Researcher: The target is a FeoA-like domain protein from Gammaproteobacteria, with this sequence: MSINGKTLASLKRGQKGVIAAVDASDPQVQRLMVLGLVEGAEVELAGCAIGGDPLEFRLFGTGISLRQEQARHFSVSAHEFGD

The starting design is a 94-residue minibinder: QRIRVTFRSPALRALFRAAARELRRILAARGIELEVRFRDEPGGSPKADQRAFNAAIQARLLRFEEAGDEAAVAELLEFARSFNRDFVREARRQ

Folding the sequences together gives this model.
């Protein structure tokens, strides 16, 4: 959990966020950046799997599944579109 | 060994040309030829081109991992991070 701000794991269903920073020290996070999860990208939480994990996000019109622990590495600004 | 990447939108052409040139350099160092095509289509978009380009990068990343080529993996990851940041920056200006 981020002590100092919101992350992709903090979004509610249907909410959008813009990635402000990425903790890229983890190799798995580096791989997610290849899919377009980088600073400036707009991401929407579409829902989650049974059990609440993984989280299902929309990025550039496609779905990406992130576990909550992965999503916490992506800080988001308090910016929202449509809600 | 040949990889083909096709761009279907004229939008952000300079960005995609530069990105393809850098990917070609990385792949050529490993004996892999990158064929780049520009096939503009009415339904094309730079976001779709970005997705296809990222998919090609991901596929090659997995192959380098299987081969144990750690230097290629690191170089490709850094390239992908830089390309995607550039893409997001330029796309927001559209």
């Amino acid at each position: 959990m981020s002590i100092n701000g919101k992350t992709l794991a903090s979004l509610k269903r249907g909410q959008k966020g813009v990635i402000a920073a990425v903790d890229a020290s983890d190799p798995q996070v580096q791989r997610l950046m290849v899919l377009g999860l980088v600073e400036g990208a707009e991401v929407e939480l579409a829902g989650c799997a049974i059990g609440g994990d993984p989280l299902e996000f929309r990025l550039f019109g496609t779905g990406i599944s992130l576990r909550q622990e992965q999503a916490r590495h992506f800080s988001v600004s308090a910016h929202e579109f449509g809600d | 060994q040949r990889i083909r990447v096709t761009f279907r939108s004229p939008a952000l052409r300079a960005l995609f040309r530069a990105a393809a040139r850098e990917l070609r350099r990385i792949l050529a160092a490993r004996g892999i030829e990158l064929e780049v095509r520009f096939r503009d289509e009415p339904g094309g978009s730079p976001k779709a081109d970005q997705r296809a380009f990222n998919a090609a990068i991901q596929a090659r990343l997995l192959r380098f991992e299987e081969a144990g080529d750690e230097a290629a993996v690191a170089e490709l990851l850094e390239f992908a991070r830089s390309f995607n940041r550039d893409f997001v920056r330029e796309a927001r200006r559209q």

How does it sit?

Modeller: The complexes are computed, and every effect on binding is inferred from them rather than measured. On binder helix 2, Lys47, Gln50 and Arg51 gather around target Phe60, Asn54 hydrogen-bonds to the backbone of target Val34, and Glu65 forms a salt bridge with target Arg31. Helix 3 runs from target Gln30 and Arg31, past Met33, Val34 and Val38, to Gly40, Ala41 and Phe60. This design is our first parent, the running best from which mutants are made.

Researcher: What does Leu61His + Leu77Val + Ala80Tyr + Arg81Phe do to the binder?

Modeller: It is predicted to be very damaging. The original residues lie along the target helix from Gln30 to Val34. Tyrosine may crowd the place where alanine fits, but the mutant has no reliable pose to confirm that.

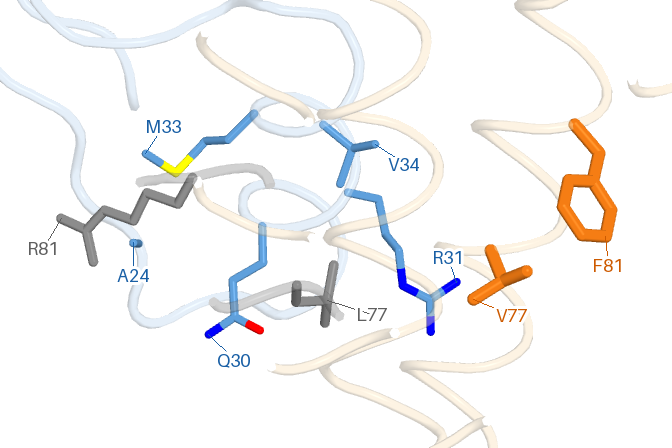
Arg81Phe and Leu77Val are overlaid on the parent's pose near target Gln30, Arg31 and Met33, with old side chains gray, new ones orange and target residues blue. The close-ups each come from a single predicted structure, whose polar contacts are dashed; some don't hold up in repeat predictions, and the text doesn't count them.

Researcher: And Asn54Asp + Leu77His?

Modeller: That mutant is far less likely to bind, by the model, and its placement is uncertain. Aspartate cannot donate asparagine's hydrogen bond to target Val34, and histidine may fit less well than leucine against target Gln30 and Arg31.

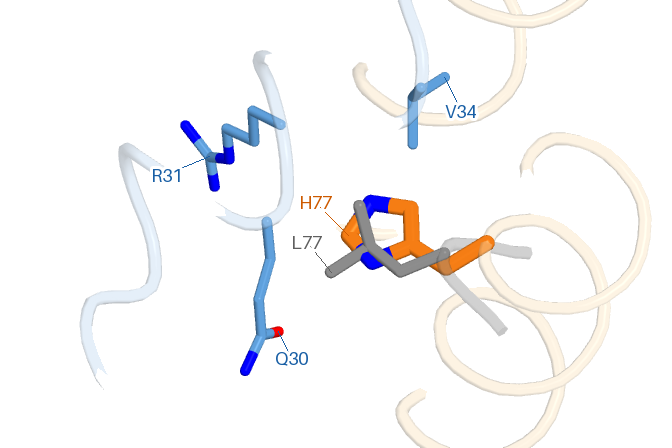
Leu77His is shown with target Gln30, Arg31 and Val34.

Researcher: What about Arg51Lys + Asn54Phe + Ala80Ser + Asn84Lys?

Modeller: Severe damage is predicted, with no dependable pose. Phenylalanine cannot supply Asn54's hydrogen bond, and lysine brings a charge where Asn84 meets target Gly36 and Val38. Either could contribute.

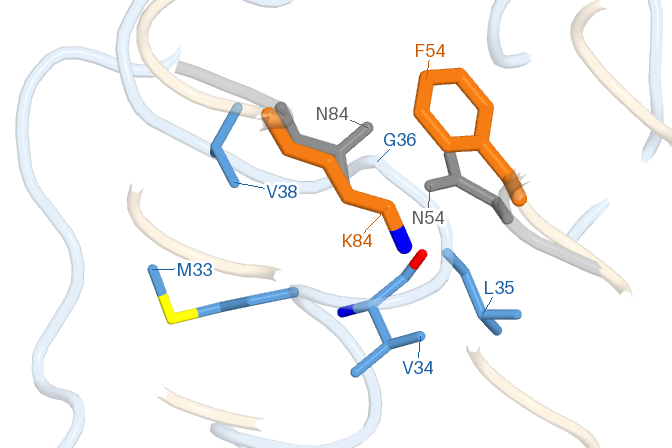
Asn84Lys and Asn54Phe are overlaid on the parent's pose near target Val34, Gly36 and Val38.

Researcher: How does Asn54Tyr + Val88Asp + Arg92Met fare?

Modeller: By the model, it is much less likely to bind. Its contacts are unclear, but Asn54 is replaced again, and aspartate probably suits Val88's nonpolar site on target Gly40, Ala41 and Phe60 poorly.

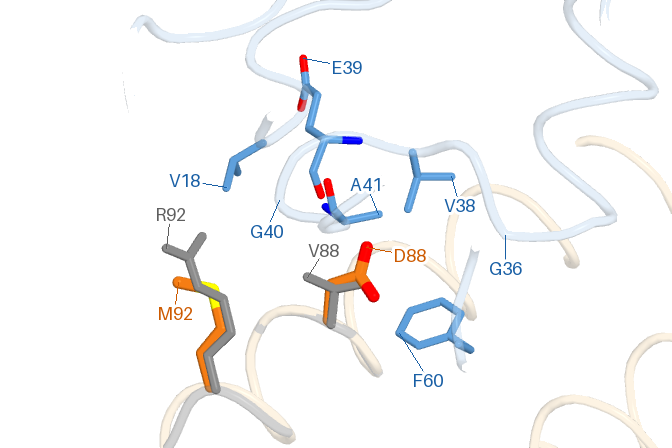
Val88Asp and Arg92Met are overlaid on the parent's pose near target Gly40, Ala41 and Phe60.

Researcher: And Lys47Arg + Ile57Val + Glu65Asp + Arg92Pro?

Modeller: These are predicted to be highly damaging together. Shorter side chains at 57 and 65 may struggle to reach target Val34 and Arg31, and proline may distort helix 3, though no trustworthy pose settles it.

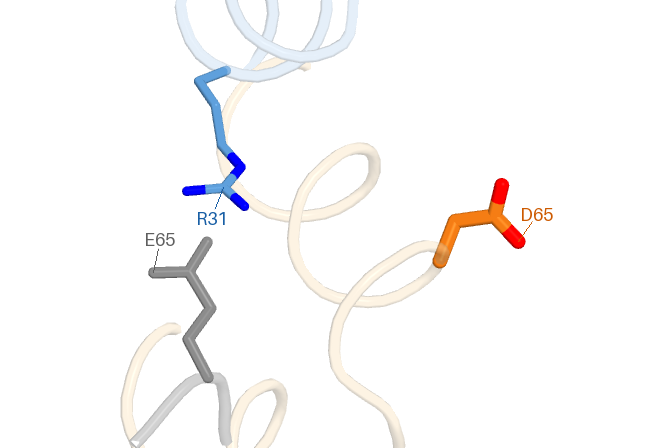
Glu65Asp is overlaid on the parent's pose beside target Arg31.

Researcher: What about Gln58Leu + Leu61Ile?

Modeller: The pair is predicted to be strongly advantageous, and this mutant becomes the parent. Gln58 only grazes the target, whereas Leu58 rests against its Arg31 and Leu35. Position 61 shifts from target Arg31 to Val34, and binder Asn84 gains hydrogen bonds to the target backbone at Met33 and Val34. Fuller nonpolar coverage of the target helix plausibly seats the binder better.

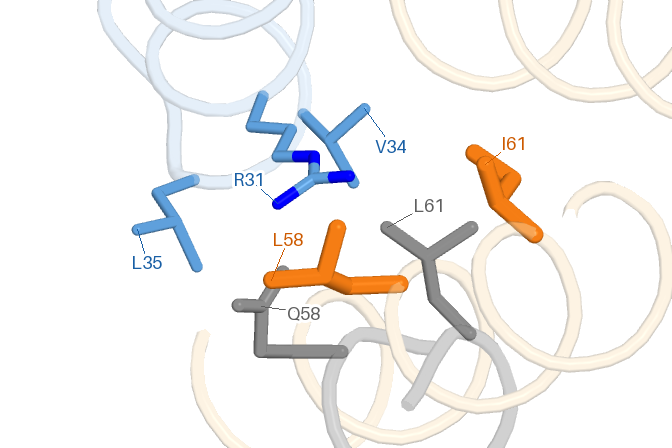
Gln58Leu and Leu61Ile are shown with target Arg31, Val34 and Leu35.

Researcher: How about Gln50Trp + Leu58Gln + Glu65Ala + Val88Gln?

Modeller: The model makes binding far less likely and cannot place the mutant reliably. It gives up the new leucine, the acid paired with target Arg31 and the valine on target Gly40 and Ala41, so several causes are possible.

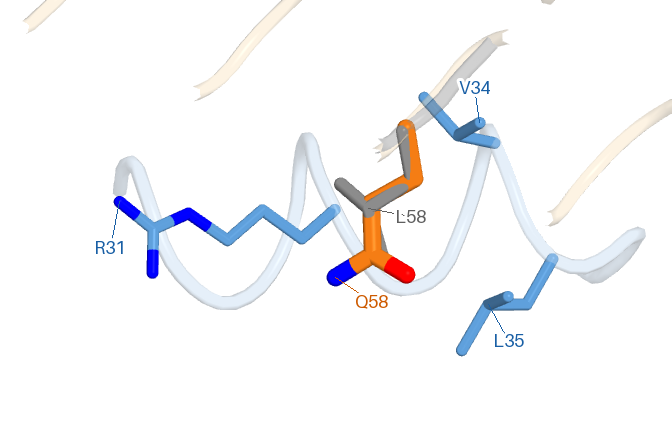
Leu58Gln is overlaid on the parent's pose near target Arg31, Val34 and Leu35.

Researcher: And Ala14Pro + Leu62Asp + Glu78Arg?

Modeller: This mutant is more likely to bind, by the model, and all three mutations carry forward. Leu62 only brushes target Arg31, while Asp62 forms a salt bridge with it. That seems the likeliest cause, since positions 14 and 78 make no lasting target contact. Binder Leu58 also reaches target Val34, though Asn84 loses its bond to target Met33.

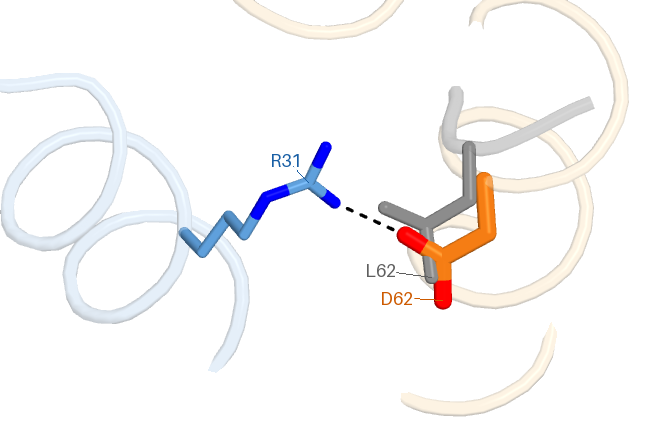
Leu62Asp is shown with target Arg31.

Researcher: What does Arg51Gln + Ala55Ile + Leu58Gln + Val88Gln do?

Modeller: It is predicted to be very damaging. Gln58 hydrogen-bonds to target Arg31 but gives up leucine's packing across Arg31, Val34 and Leu35. Binder positions 50, 87 and 88 lose target Phe60, although Gln51 touches it. New polar contacts apparently cannot replace the nonpolar ones.

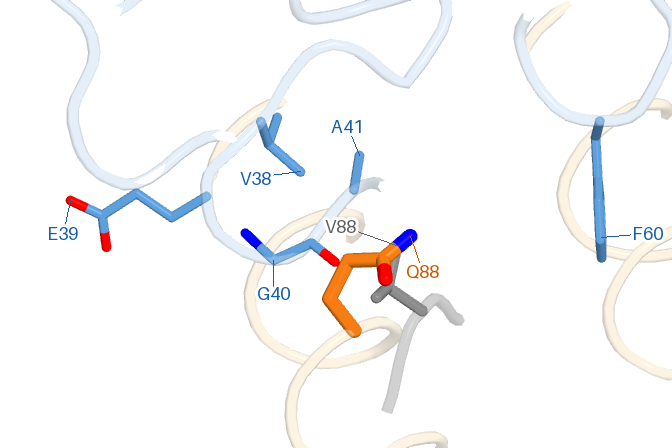
Val88Gln is shown with target Gly40, Ala41 and Phe60.

Researcher: And Ile57Met + Arg81Phe + Asn84Met?

Modeller: Binding is much less likely, by the model. Met57 loses isoleucine's contact with target Val34, and Phe81 keeps target Met33 but loses the parent's salt bridge to Glu39. Met84 still lies against the target, without asparagine's hydrogen bond.

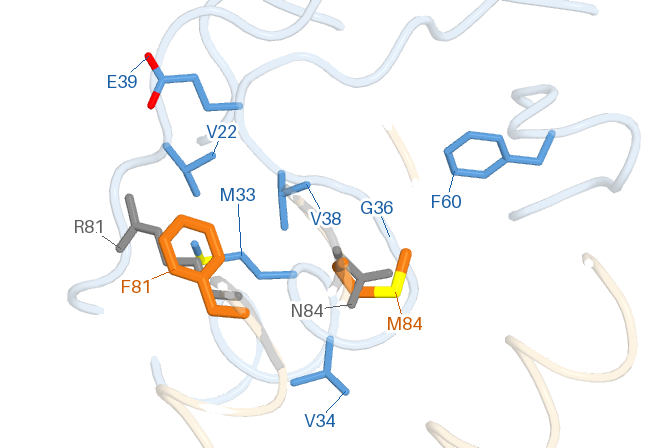
Asn84Met and Arg81Phe are shown with target Met33, Val34, Val38 and Glu39.

Researcher: What about Asn84Ser + Arg85His + Phe87Val + Val88Tyr?

Modeller: The prediction is heavy damage, with no reliable arrangement of the complex. In the parent, this stretch of helix 3 bonds to target Val34, pairs with Glu39 and covers Phe60, so much of the interface changes at once.

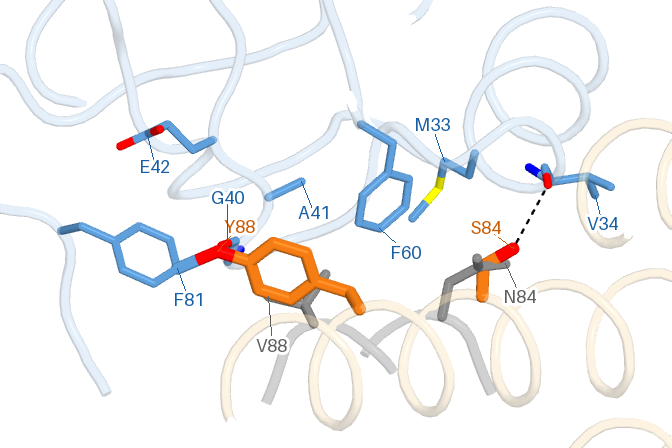
Val88Tyr and Asn84Ser are shown with target Val34, Gly40, Ala41 and Phe60.

Researcher: How does Glu65Asp + Asn84Ile fare?

Modeller: It is far less likely to bind, by the model. Asp65 keeps the salt bridge to target Arg31. Ile84 touches target Val34, Gly36 and Val38 but cannot hydrogen-bond, and binder Asn54 loses its packing against Val34. That points to position 84, without isolating it.

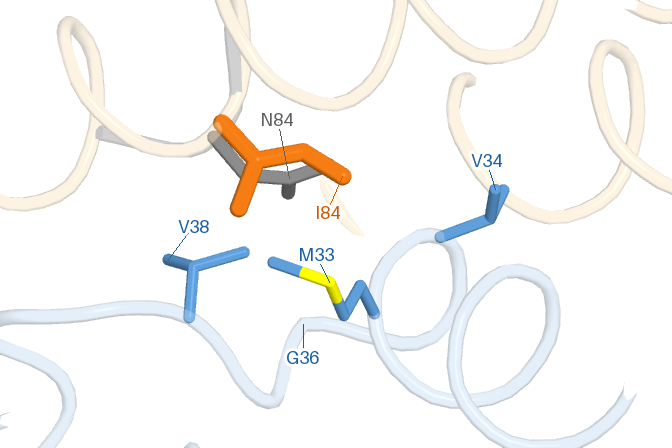
Asn84Ile is shown with target Val34, Gly36 and Val38.

Researcher: And Phe64Ser + Ala80Gly + Arg81Ala + Ala91Leu?

Modeller: This set is predicted to be advantageous and gives the new parent. Leu91 reaches target Phe60, which alanine does not, and binder Leu77 picks up target Arg31. Ala81 keeps target Met33 but loses the Glu39 salt bridge, Gly80 only skims target Val34, and position 64 stays off the interface. Added packing on the aromatic ring may outweigh those losses.

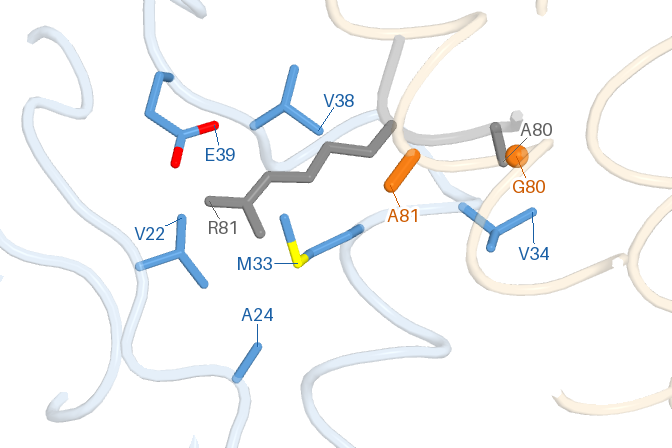
Arg81Ala and Ala80Gly are shown with target Met33, Val34 and Glu39.

Researcher: What about Asn84Ile + Arg85Met + Phe87Met?

Modeller: They are predicted to be severely damaging. Binder positions 84 and 54 both lose their hydrogen bonds to target Val34. Met85 touches target Glu39 without arginine's salt bridge, and Met87 loses phenylalanine's contact with target Phe60.

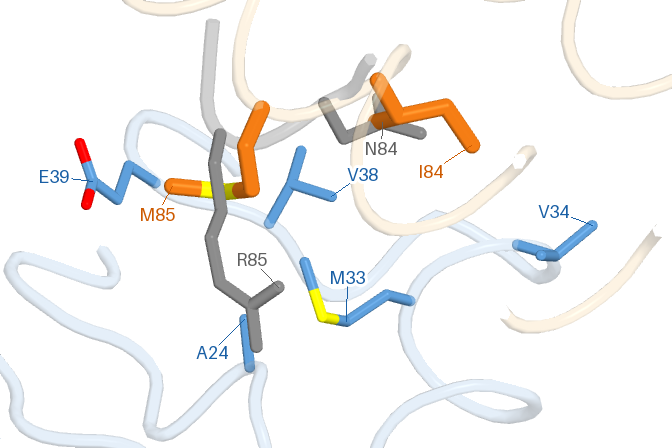
Asn84Ile and Arg85Met are shown near target Met33, Val34 and Glu39, with the parent overlaid on the mutant's pose.

Researcher: And Ile57Lys + Asn84Ile?

Modeller: By the model, this mutant is much less likely to bind. Target Val34 loses both Ile57's packing and Asn84's hydrogen bond, and Ile84's nonpolar contacts apparently do not compensate.

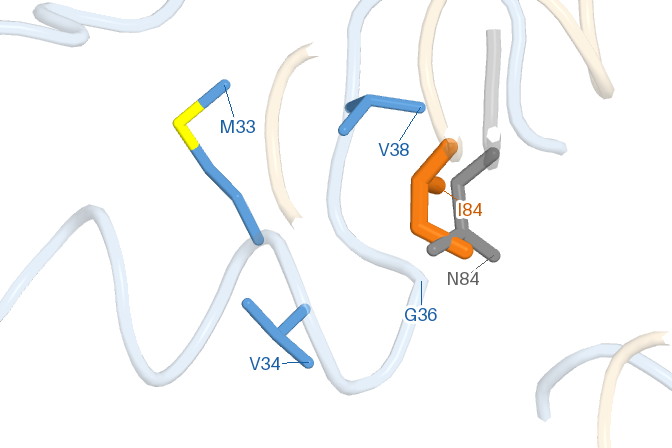
Asn84Ile is shown with target Met33, Val34, Gly36 and Val38.

Researcher: What does Glu33Asp + Arg51Gln do?

Modeller: It is predicted to be tolerated, with no real change, so the parent stays. Binder position 33 lies outside the interface. Gln51 keeps arginine's contact with target Thr62 and adds a hydrogen bond to the Phe60 backbone, to no evident benefit.

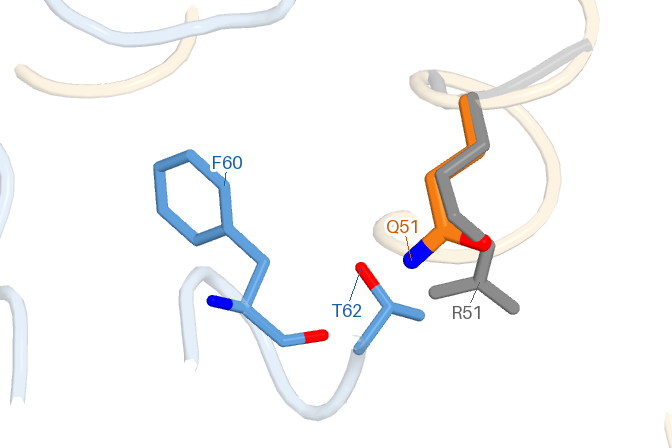
Arg51Gln is shown with target Phe60 and Thr62.

Researcher: And Gln50Ile + Ile61Ser + Leu77Tyr + Arg85Ala?

Modeller: The mutant is about as likely to bind, by the model, and the parent is kept. Ile50 retains target Phe60, Tyr77 adds target Val34, Ser61 loses a light contact, and binder Arg51 gains contacts with target Phe60. These gains may offset losing Leu91's packing and the salt bridges from binder Glu65 and Arg85.

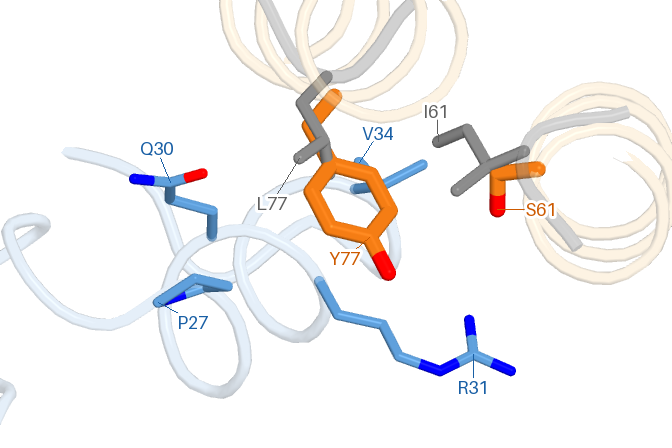
Leu77Tyr and Ile61Ser are shown with target Gln30, Arg31 and Val34.

Researcher: Which design is best overall?

Modeller: The one carrying Ala14Pro + Gln58Leu + Leu61Ile + Leu62Asp + Phe64Ser + Glu78Arg + Ala80Gly + Arg81Ala + Ala91Leu. By the model, it is far more likely to bind than the start, and its interface is confidently predicted. Its sequence is: QRIRVTFRSPALRPLFRAAARELRRILAARGIELEVRFRDEPGGSPKADQRAFNAAILARIDRSEEAGDEAAVAELLRFGASFNRDFVRELRRQ

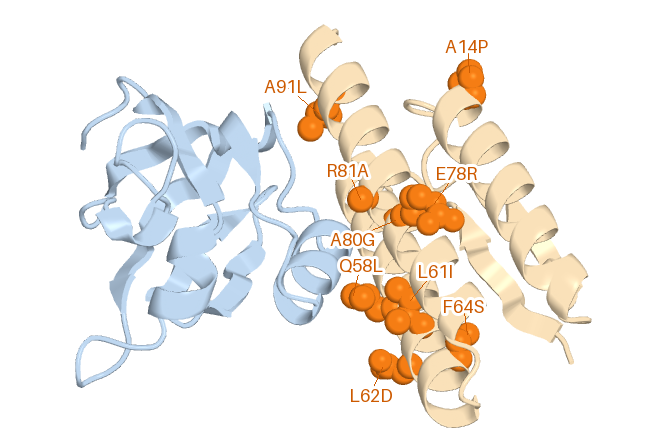
The whole final complex shows the target in pale blue and the binder in pale orange, with side chains that differ from the start as orange spheres.

Researcher: What does this target want from a binder?

Modeller: The predictions favor asparagines at binder positions 54 and 84, hydrogen-bonded to the backbone of target Val34. Every mutant replacing either fares far worse, though always alongside other mutations. Around them, the predictions favor nonpolar side chains: Ile57 and Leu58 on the target helix, and Phe87, Val88 and Leu91 on target Phe60. Acids at 62 and 65 suit target Arg31.

Positions 50, 51, 61, 77, 80 and 81 accept some changes, and the salt bridges from 65 and 85 look expendable in at least one combination. The predictions argue against trading the asparagines' hydrogen bonds for hydrophobic bulk, and against polar or charged side chains at 57, 58 and 88.